The starting design, a 121-residue nanobody, sat against a mostly helical surface of a predicted transcriptional regulator from Pseudomonadota, touching it with all three CDR loops. All structures and binding effects described here were computed, and none was measured in a laboratory.

Target sequence, possibly a single domain: MLDNEFDPEGFEKALSLIKSMDNRNRLFILCLLCDGERTVTEMAEAAELSLSAMSQHLSVLRQADLVETEKYQQSVTYRLKGNEVKQMIALLKKLYCDSAAK

Starting nanobody: QVQLVETGGGLVQPGGSLRLSCTASGYDGILVALNWVRQAPGKGLEWLSGINTFRERIYYVDSVKGRFTISRDNAKNTLYLQMNSLQPDDTAVYFCARSLAPRRFDDRTYWGQGTQVTVSS

Backbone model:
């Protein structure tokens, strides 16, 4: 039972993810990206933020290694990196949005 | 897959009032903007009003401010448009739409089928 050692690297990754989601705008941005790639303009319009405010939030997410950019045909989009955010948001939806299932 | 159904249209005399309803089935939490749009005979689409439900902000085109009021009932998954002081040039098919941002429509936008409003003596 006590054979497991504390994993400092894993703990810091989990904390970084939580800190990145601890913002109303960034949580919404991550939800937008769960369904696919989006441009900065699309996200800024949905969140009703300036392009500069949106870029600052995206920088936080990039620094946390949660998002990445993709260039396709002269267009730059953001997408989620890995599956951790998708799994966390799915859990949050199950806990708060799907309670009728008992 | 979201489906939208408008009701409440009909014939009304000038100066009268109507309340339109738009009931949604299916849910897409990403499409946070709720909109009312109309199309008068022989005209293009005219955006009237919208709510960004993420920001809880309400918007109107200037021509309907003071006469039209948008609202919603989350428990019934229903969007409303209260229309007062109706005049003949308000005659149109009225659509509700769900989009990422108010007044911004693209290939991800869901539209209702529309409800006819006719203002005539």
């Amino acid at each position: 039972m006590l054979d497991n050692e504390f994993d400092p690297e894993g703990f810091e990754k989990a904390l970084s993810l939580i800190k990145s989601m601890d913002n109303r705008n960034r949580l919404f941005i991550l939800c937008l990206l769960c369904d696919g790639e989006r441009t900065v303009t699309e996200m800024a319009e949905a969140a009703e933020l300036s392009l500069s405010a949106m870029s600052q939030h995206l920088s936080v997410l990039r620094q946390a290694d949660l998002v990445e950019t993709e260039k396709y045909q002269q267009s730059v989009t953001y997408r989620l990196k890995g599956n951790e955010v998708k799994q966390m948001i799915a859990l949050l939806k199950k806990l708060y949005c799907d309670s009728a299932a008992k | 897959q979201v489906q939208l159904v408008e009701t409440g249209g009909g014939l009304v005399q000038p100066g009268g009032s109507l309340r339109l309803s738009c009931t949604a089935s299916g849910y897409d939490g990403i499409l946070v903007a709720l909109n009312w749009v109309r199309q008068a005979p022989g005209k293009g689409l005219e955006w009237l009003s919208g709510i960004n439900t993420f920001r809880e902000r309400i918007y109107y085109v200037d021509s309907v401010k003071g006469r039209f009021t948008i609202s919603r009932d989350n428990a019934k998954n229903t969007l409303y448009l209260q229309m007062n002081s109706l005049q003949p040039d308000d005659t149109a098919v009225y659509f509700c739409a769900r989009s990422l941002a108010p007044r911004r429509f693209d290939d991800r936008t869901y539209w209702g089928q529309g409800t006819q409003v006719t203002v005539s003596s």

Numbering runs sequentially along each chain, not by an antibody scheme. CDR1 covered the target's hydrophobic Phe28, Cys31 and Leu32. In CDR2, Phe54 lay against target Arg24, Phe28 and Ala47, while its polar neighbours gathered around target Glu48. CDR3 faced target Arg38, Glu42, Glu45 and Ala46. Each variant was built on the baseline, meaning the best design up to that point.

The P102V swap replaced a CDR3 proline that only grazed target Glu48. It came out ahead in the prediction and became the baseline. Valine made equally little contact, so the interface did not explain the gain, although removing proline may have eased the loop's conformation.

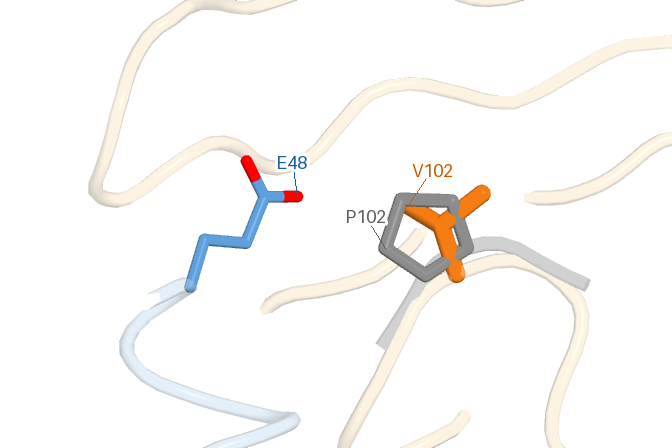
P102V beside target Glu48, with the old side chain gray, the new one orange and target residues blue. The close-ups each come from a single predicted structure, whose polar contacts are dashed; the text counts only contacts that most of the models share.

In CDR1, I30L altered a side chain resting on target Cys31 and Leu32. Predicted binding was about the same, and Ile30 stayed. Leucine kept those contacts and also reached target Asp35, suggesting that this patch accepts either aliphatic shape.

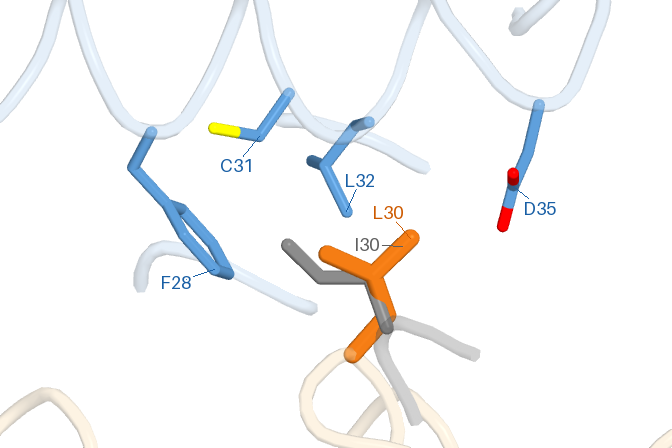
I30L with target Phe28, Cys31, Leu32 and Asp35.

R108S removed a CDR3 positive charge lying near another, target Arg38. The variant came out level in the prediction and was not kept. Serine had no lasting contact with the target, so any repulsion it relieved was probably minor.

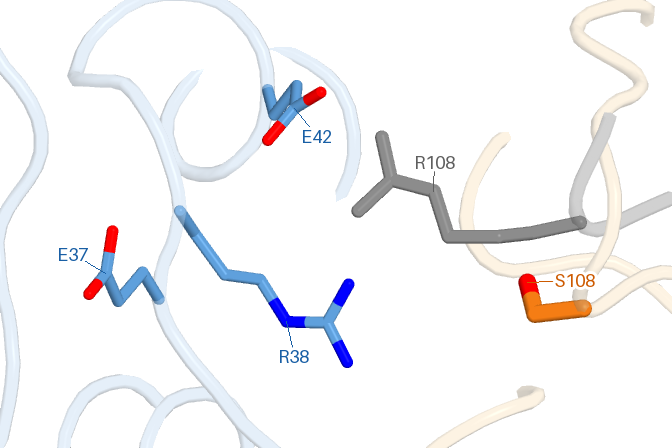
R108S with target Glu37, Arg38 and Glu42.

F54V/Y59F changed two CDR2 aromatics. Phe54 had touched target Arg24, Phe28 and Ala47, with a backbone hydrogen bond to Arg24, while Tyr59 leaned on and hydrogen-bonded to target Glu48. The pair was predicted to weaken binding greatly and was dropped. The nanobody could no longer be placed reliably on the target. Losing the ring at 54, the hydroxyl at 59 or both could have been responsible.

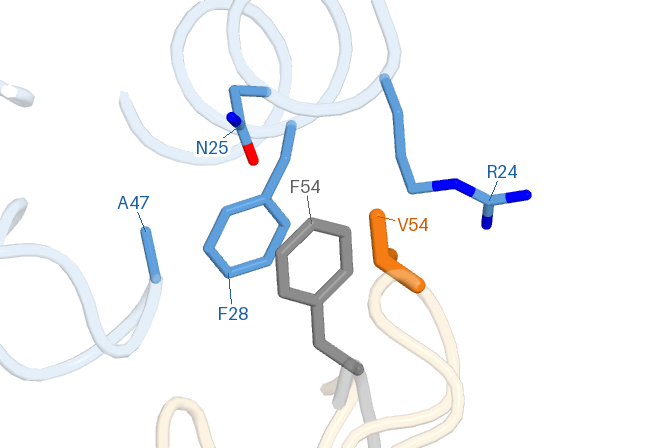
F54V with target Arg24, Asn25, Phe28 and Ala47.

R108H put histidine in place of the binder arginine near target Arg38. The prediction hardly moved, and Arg108 remained. Like serine, histidine formed no persistent contact, which suggested that this position contributed little.

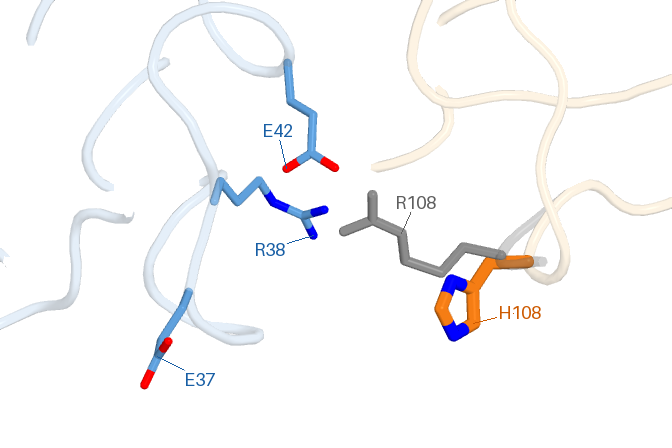
R108H with target Glu37, Arg38 and Glu42.

D28T exchanged a CDR1 aspartate that had no regular partner on the target. Modelled binding was essentially unchanged, as was the baseline. Threonine found no partner either, and removing the charge apparently mattered little.

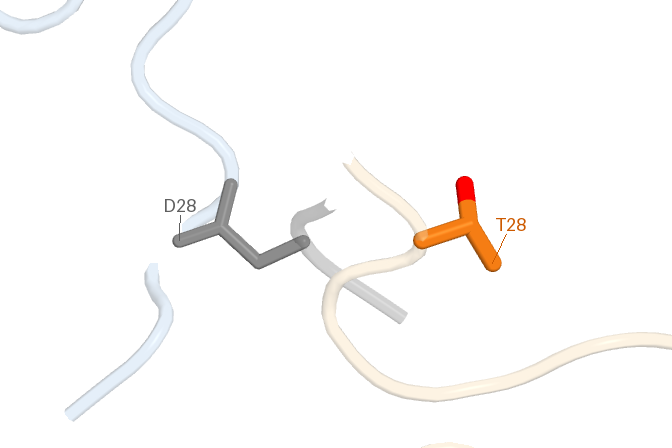
D28T, with the old binder laid onto the new pose and no target residue close enough to draw.

N52Y placed a large ring in CDR2, where Asn52 had touched target Glu48 and hydrogen-bonded to both it and the target's Ala46 backbone. This variant came out far behind in the prediction and was discarded. Tyrosine lay against Ala46 without either bond, and the nanobody shifted. Binder Ile30 and Val32 lost their hold on the hydrophobic patch, while binder Leu31 met target Cys31 and Leu32 and formed a backbone hydrogen bond to target Arg38. The ring was probably too bulky for the original arrangement.

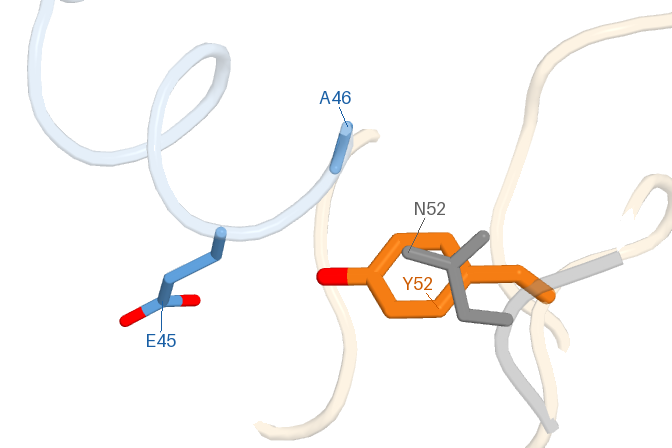
N52Y with target Glu45 and Ala46, the old binder laid onto the new pose.

A101L enlarged a CDR3 alanine that sat against target Glu45. It was predicted to weaken binding sharply, so alanine stayed. Leucine touched target Glu45 and Ala46, and binder Arg57 settled against target Glu48. These added contacts did not account for the loss, but a bulky nonpolar group may fit poorly against this acidic helix.

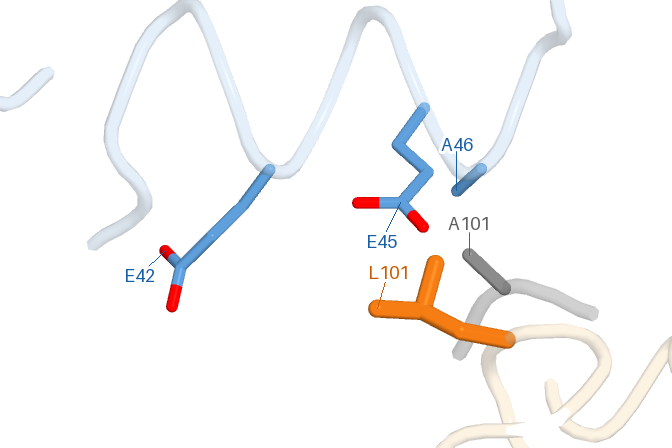
A101L with target Glu42, Glu45 and Ala46.

With N52I, a branched hydrocarbon replaced the binder amide bonded to target Ala46 and Glu48. The prediction put it far behind, and it was set aside. Isoleucine still touched Glu48, but its side chain could form neither hydrogen bond. Binder Ile30 also lost target Leu32, and binder Phe54 lost its bond to target Arg24. Together with the tyrosine result, this suggested that the asparagine's bonds helped position the surrounding interface.

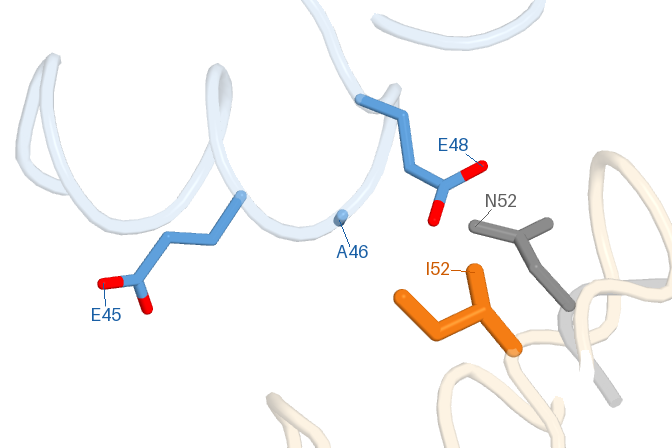
N52I with target Glu45, Ala46 and Glu48.

A101R introduced a long, positive side chain where the binder's alanine met target Glu45. It came out behind in the prediction and was not adopted. Arginine formed a salt bridge with Glu45 and also touched target Glu42 and Ala46, but binder Arg104 no longer lay against Glu45. Complementary charge may have offset part of the cost of bulk, which would explain a smaller loss than with leucine.

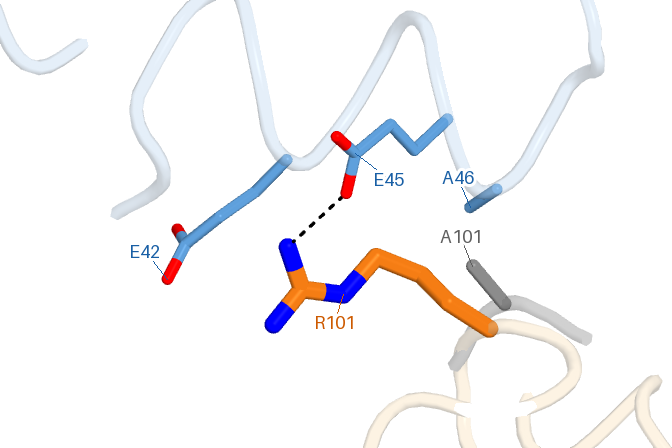
A101R with target Glu42, Glu45 and Ala46.

R55T shortened a CDR2 residue that touched target Glu48, hydrogen-bonded to the target's Asn25 and Ala47 backbone, and brought positive charge close to target Arg24. The swap was predicted to strengthen binding and joined P102V in the baseline. Threonine gave up the old bonds but stayed against Glu48 and hydrogen-bonded to it. Binder Arg57 also came to rest on Glu48 and bonded to its backbone. Reduced repulsion and a closer fit around the glutamate were both plausible causes.

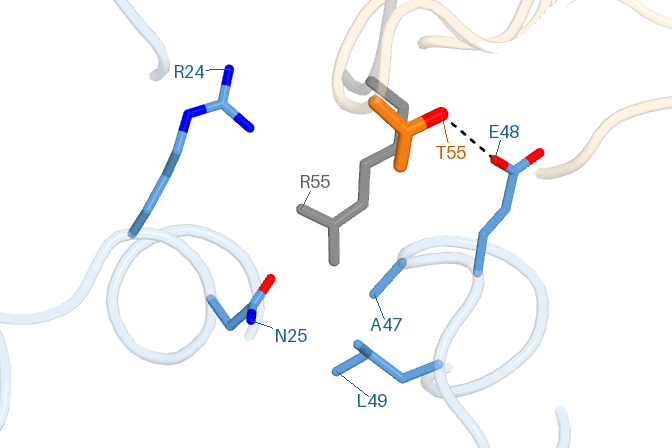
R55T with target Arg24, Asn25, Ala47, Glu48 and Leu49.

Y59H substituted a smaller ring for the binder tyrosine that lay against target Glu48 and hydrogen-bonded to it. The variant drew level with the baseline in the prediction and was not retained. Histidine kept the bond without the close packing. Binder Asn52 lost its own bond to Glu48, while binder Arg108 gained a salt bridge with target Asp35, and these changes may have balanced out.

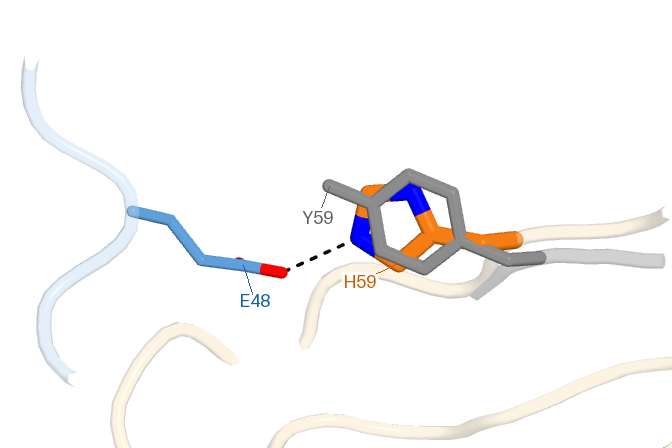
Y59H with target Glu48.

R57K/Y59H combined the same tyrosine swap with a change to binder Arg57, which touched target Glu48 and bonded to its backbone. Predicted binding stayed much the same, and neither swap was carried forward. Lysine kept contact without the backbone bond, histidine hydrogen-bonded to Glu48, and binder Arg108 paired with target Glu42. This side of CDR2 seemed to tolerate chemically similar residues.

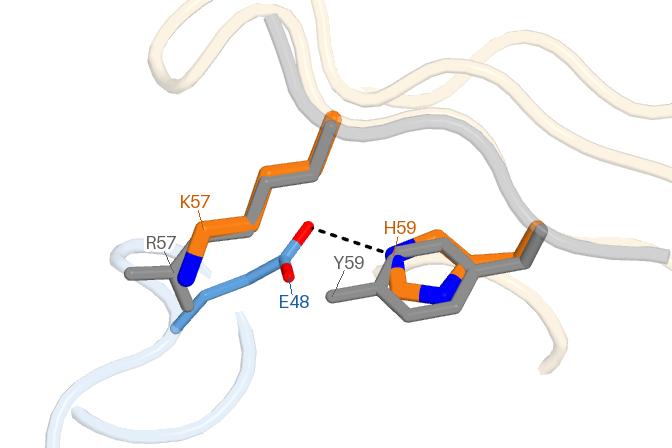
R57K/Y59H with target Glu48.

N52D preserved the size of the binder residue bonded to target Ala46 and Glu48, but turned its amide into a carboxylate. The variant fell far behind in the prediction and was rejected. No dependable placement emerged, so its contacts were unknown. Charged aspartate cannot donate the amide's hydrogen bonds and would probably repel Glu48.

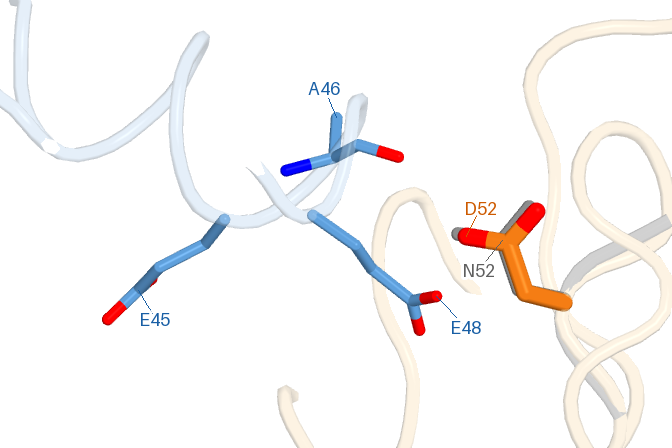
N52D with target Glu45, Ala46 and Glu48, the variant laid onto the earlier design's pose.

F54L put an aliphatic side chain where the binder's ring met target Arg24, Phe28 and Ala47. It was predicted to weaken binding severely, and Phe54 was kept. Leucine still touched Phe28 and Ala47 but lost Arg24, including the backbone hydrogen bond. Binder Asn52 also lost its bond to target Glu48, although binder Arg108 gained a salt bridge with target Asp35. The broad, flat ring was probably needed to span this site.

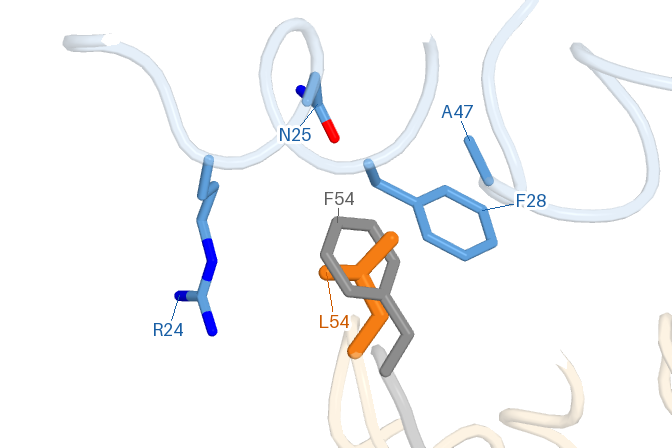
F54L with target Arg24, Asn25, Phe28 and Ala47.

D28G/A33G placed two glycines in CDR1. In this baseline, binder Asp28 lay near the similarly charged target Asp35, and binder Ala33 had no consistent contact. The pair came out ahead in the prediction and became the baseline. Neither glycine engaged the target, but binder Ile30 gained a backbone hydrogen bond to Asp35, binder Val32 reached target Ala46, and binder Leu100 met target Glu42. Binder Arg57 lost its bond to the target's Glu48 backbone. Greater backbone freedom or less repulsion may have let CDR1 settle, though neither swap was tested alone, and removing the charge through D28T had made little difference.

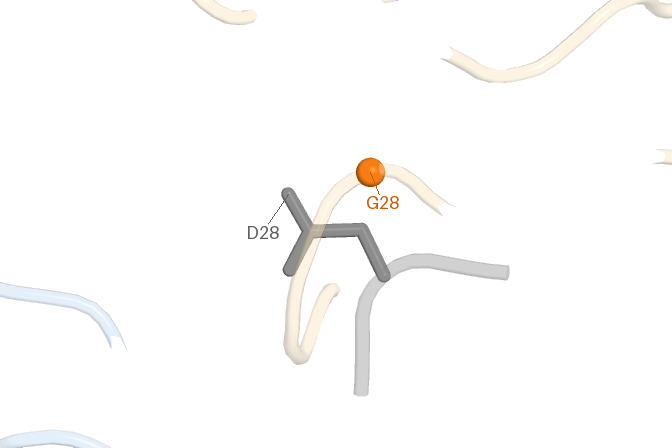
D28G, with the old binder laid onto the new pose and no target residue near enough to draw.

The best design overall carried D28G/A33G/R55T/P102V. It came out far ahead of the starting nanobody in the prediction, with a confidently modelled interface.

Final nanobody: QVQLVETGGGLVQPGGSLRLSCTASGYGGILVGLNWVRQAPGKGLEWLSGINTFTERIYYVDSVKGRFTISRDNAKNTLYLQMNSLQPDDTAVYFCARSLAVRRFDDRTYWGQGTQVTVSS

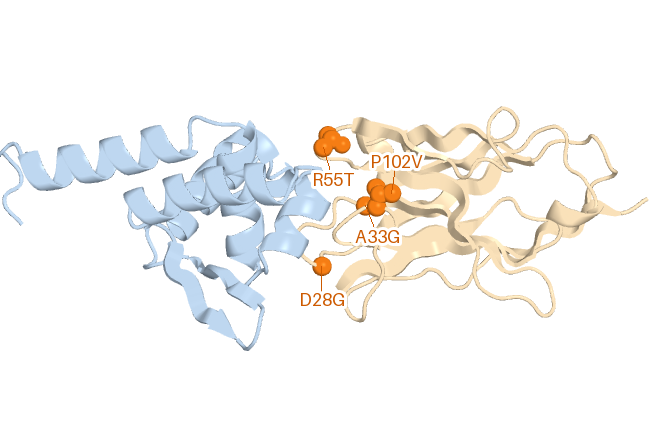
The whole final complex, with the target pale blue, the binder pale orange and side chains that differ from the start as orange spheres.

Against this target, the predictions favored a binder anchored through CDR2, with a small, neutral hydrogen-bond donor, asparagine, at 52 and an aromatic ring at 54 spanning target Arg24, Phe28 and Ala47. Around target Glu48, they preferred threonine to arginine at binder position 55, and accepted either positive residue tried at 57 and either hydrogen-bonding ring at 59. In CDR1, the favored design had aliphatic residues at 30 and 32 over the hydrophobic patch, flanked by the glycine pair. In CDR3, it had Leu100, a small Ala101 and a positive Arg104 along the acidic helix, with valine rather than proline at 102, while position 108 was permissive. The changes to avoid were bulky, nonpolar or acidic residues at binder position 52, loss of the ring at 54, and larger side chains at 101, even when they added contacts.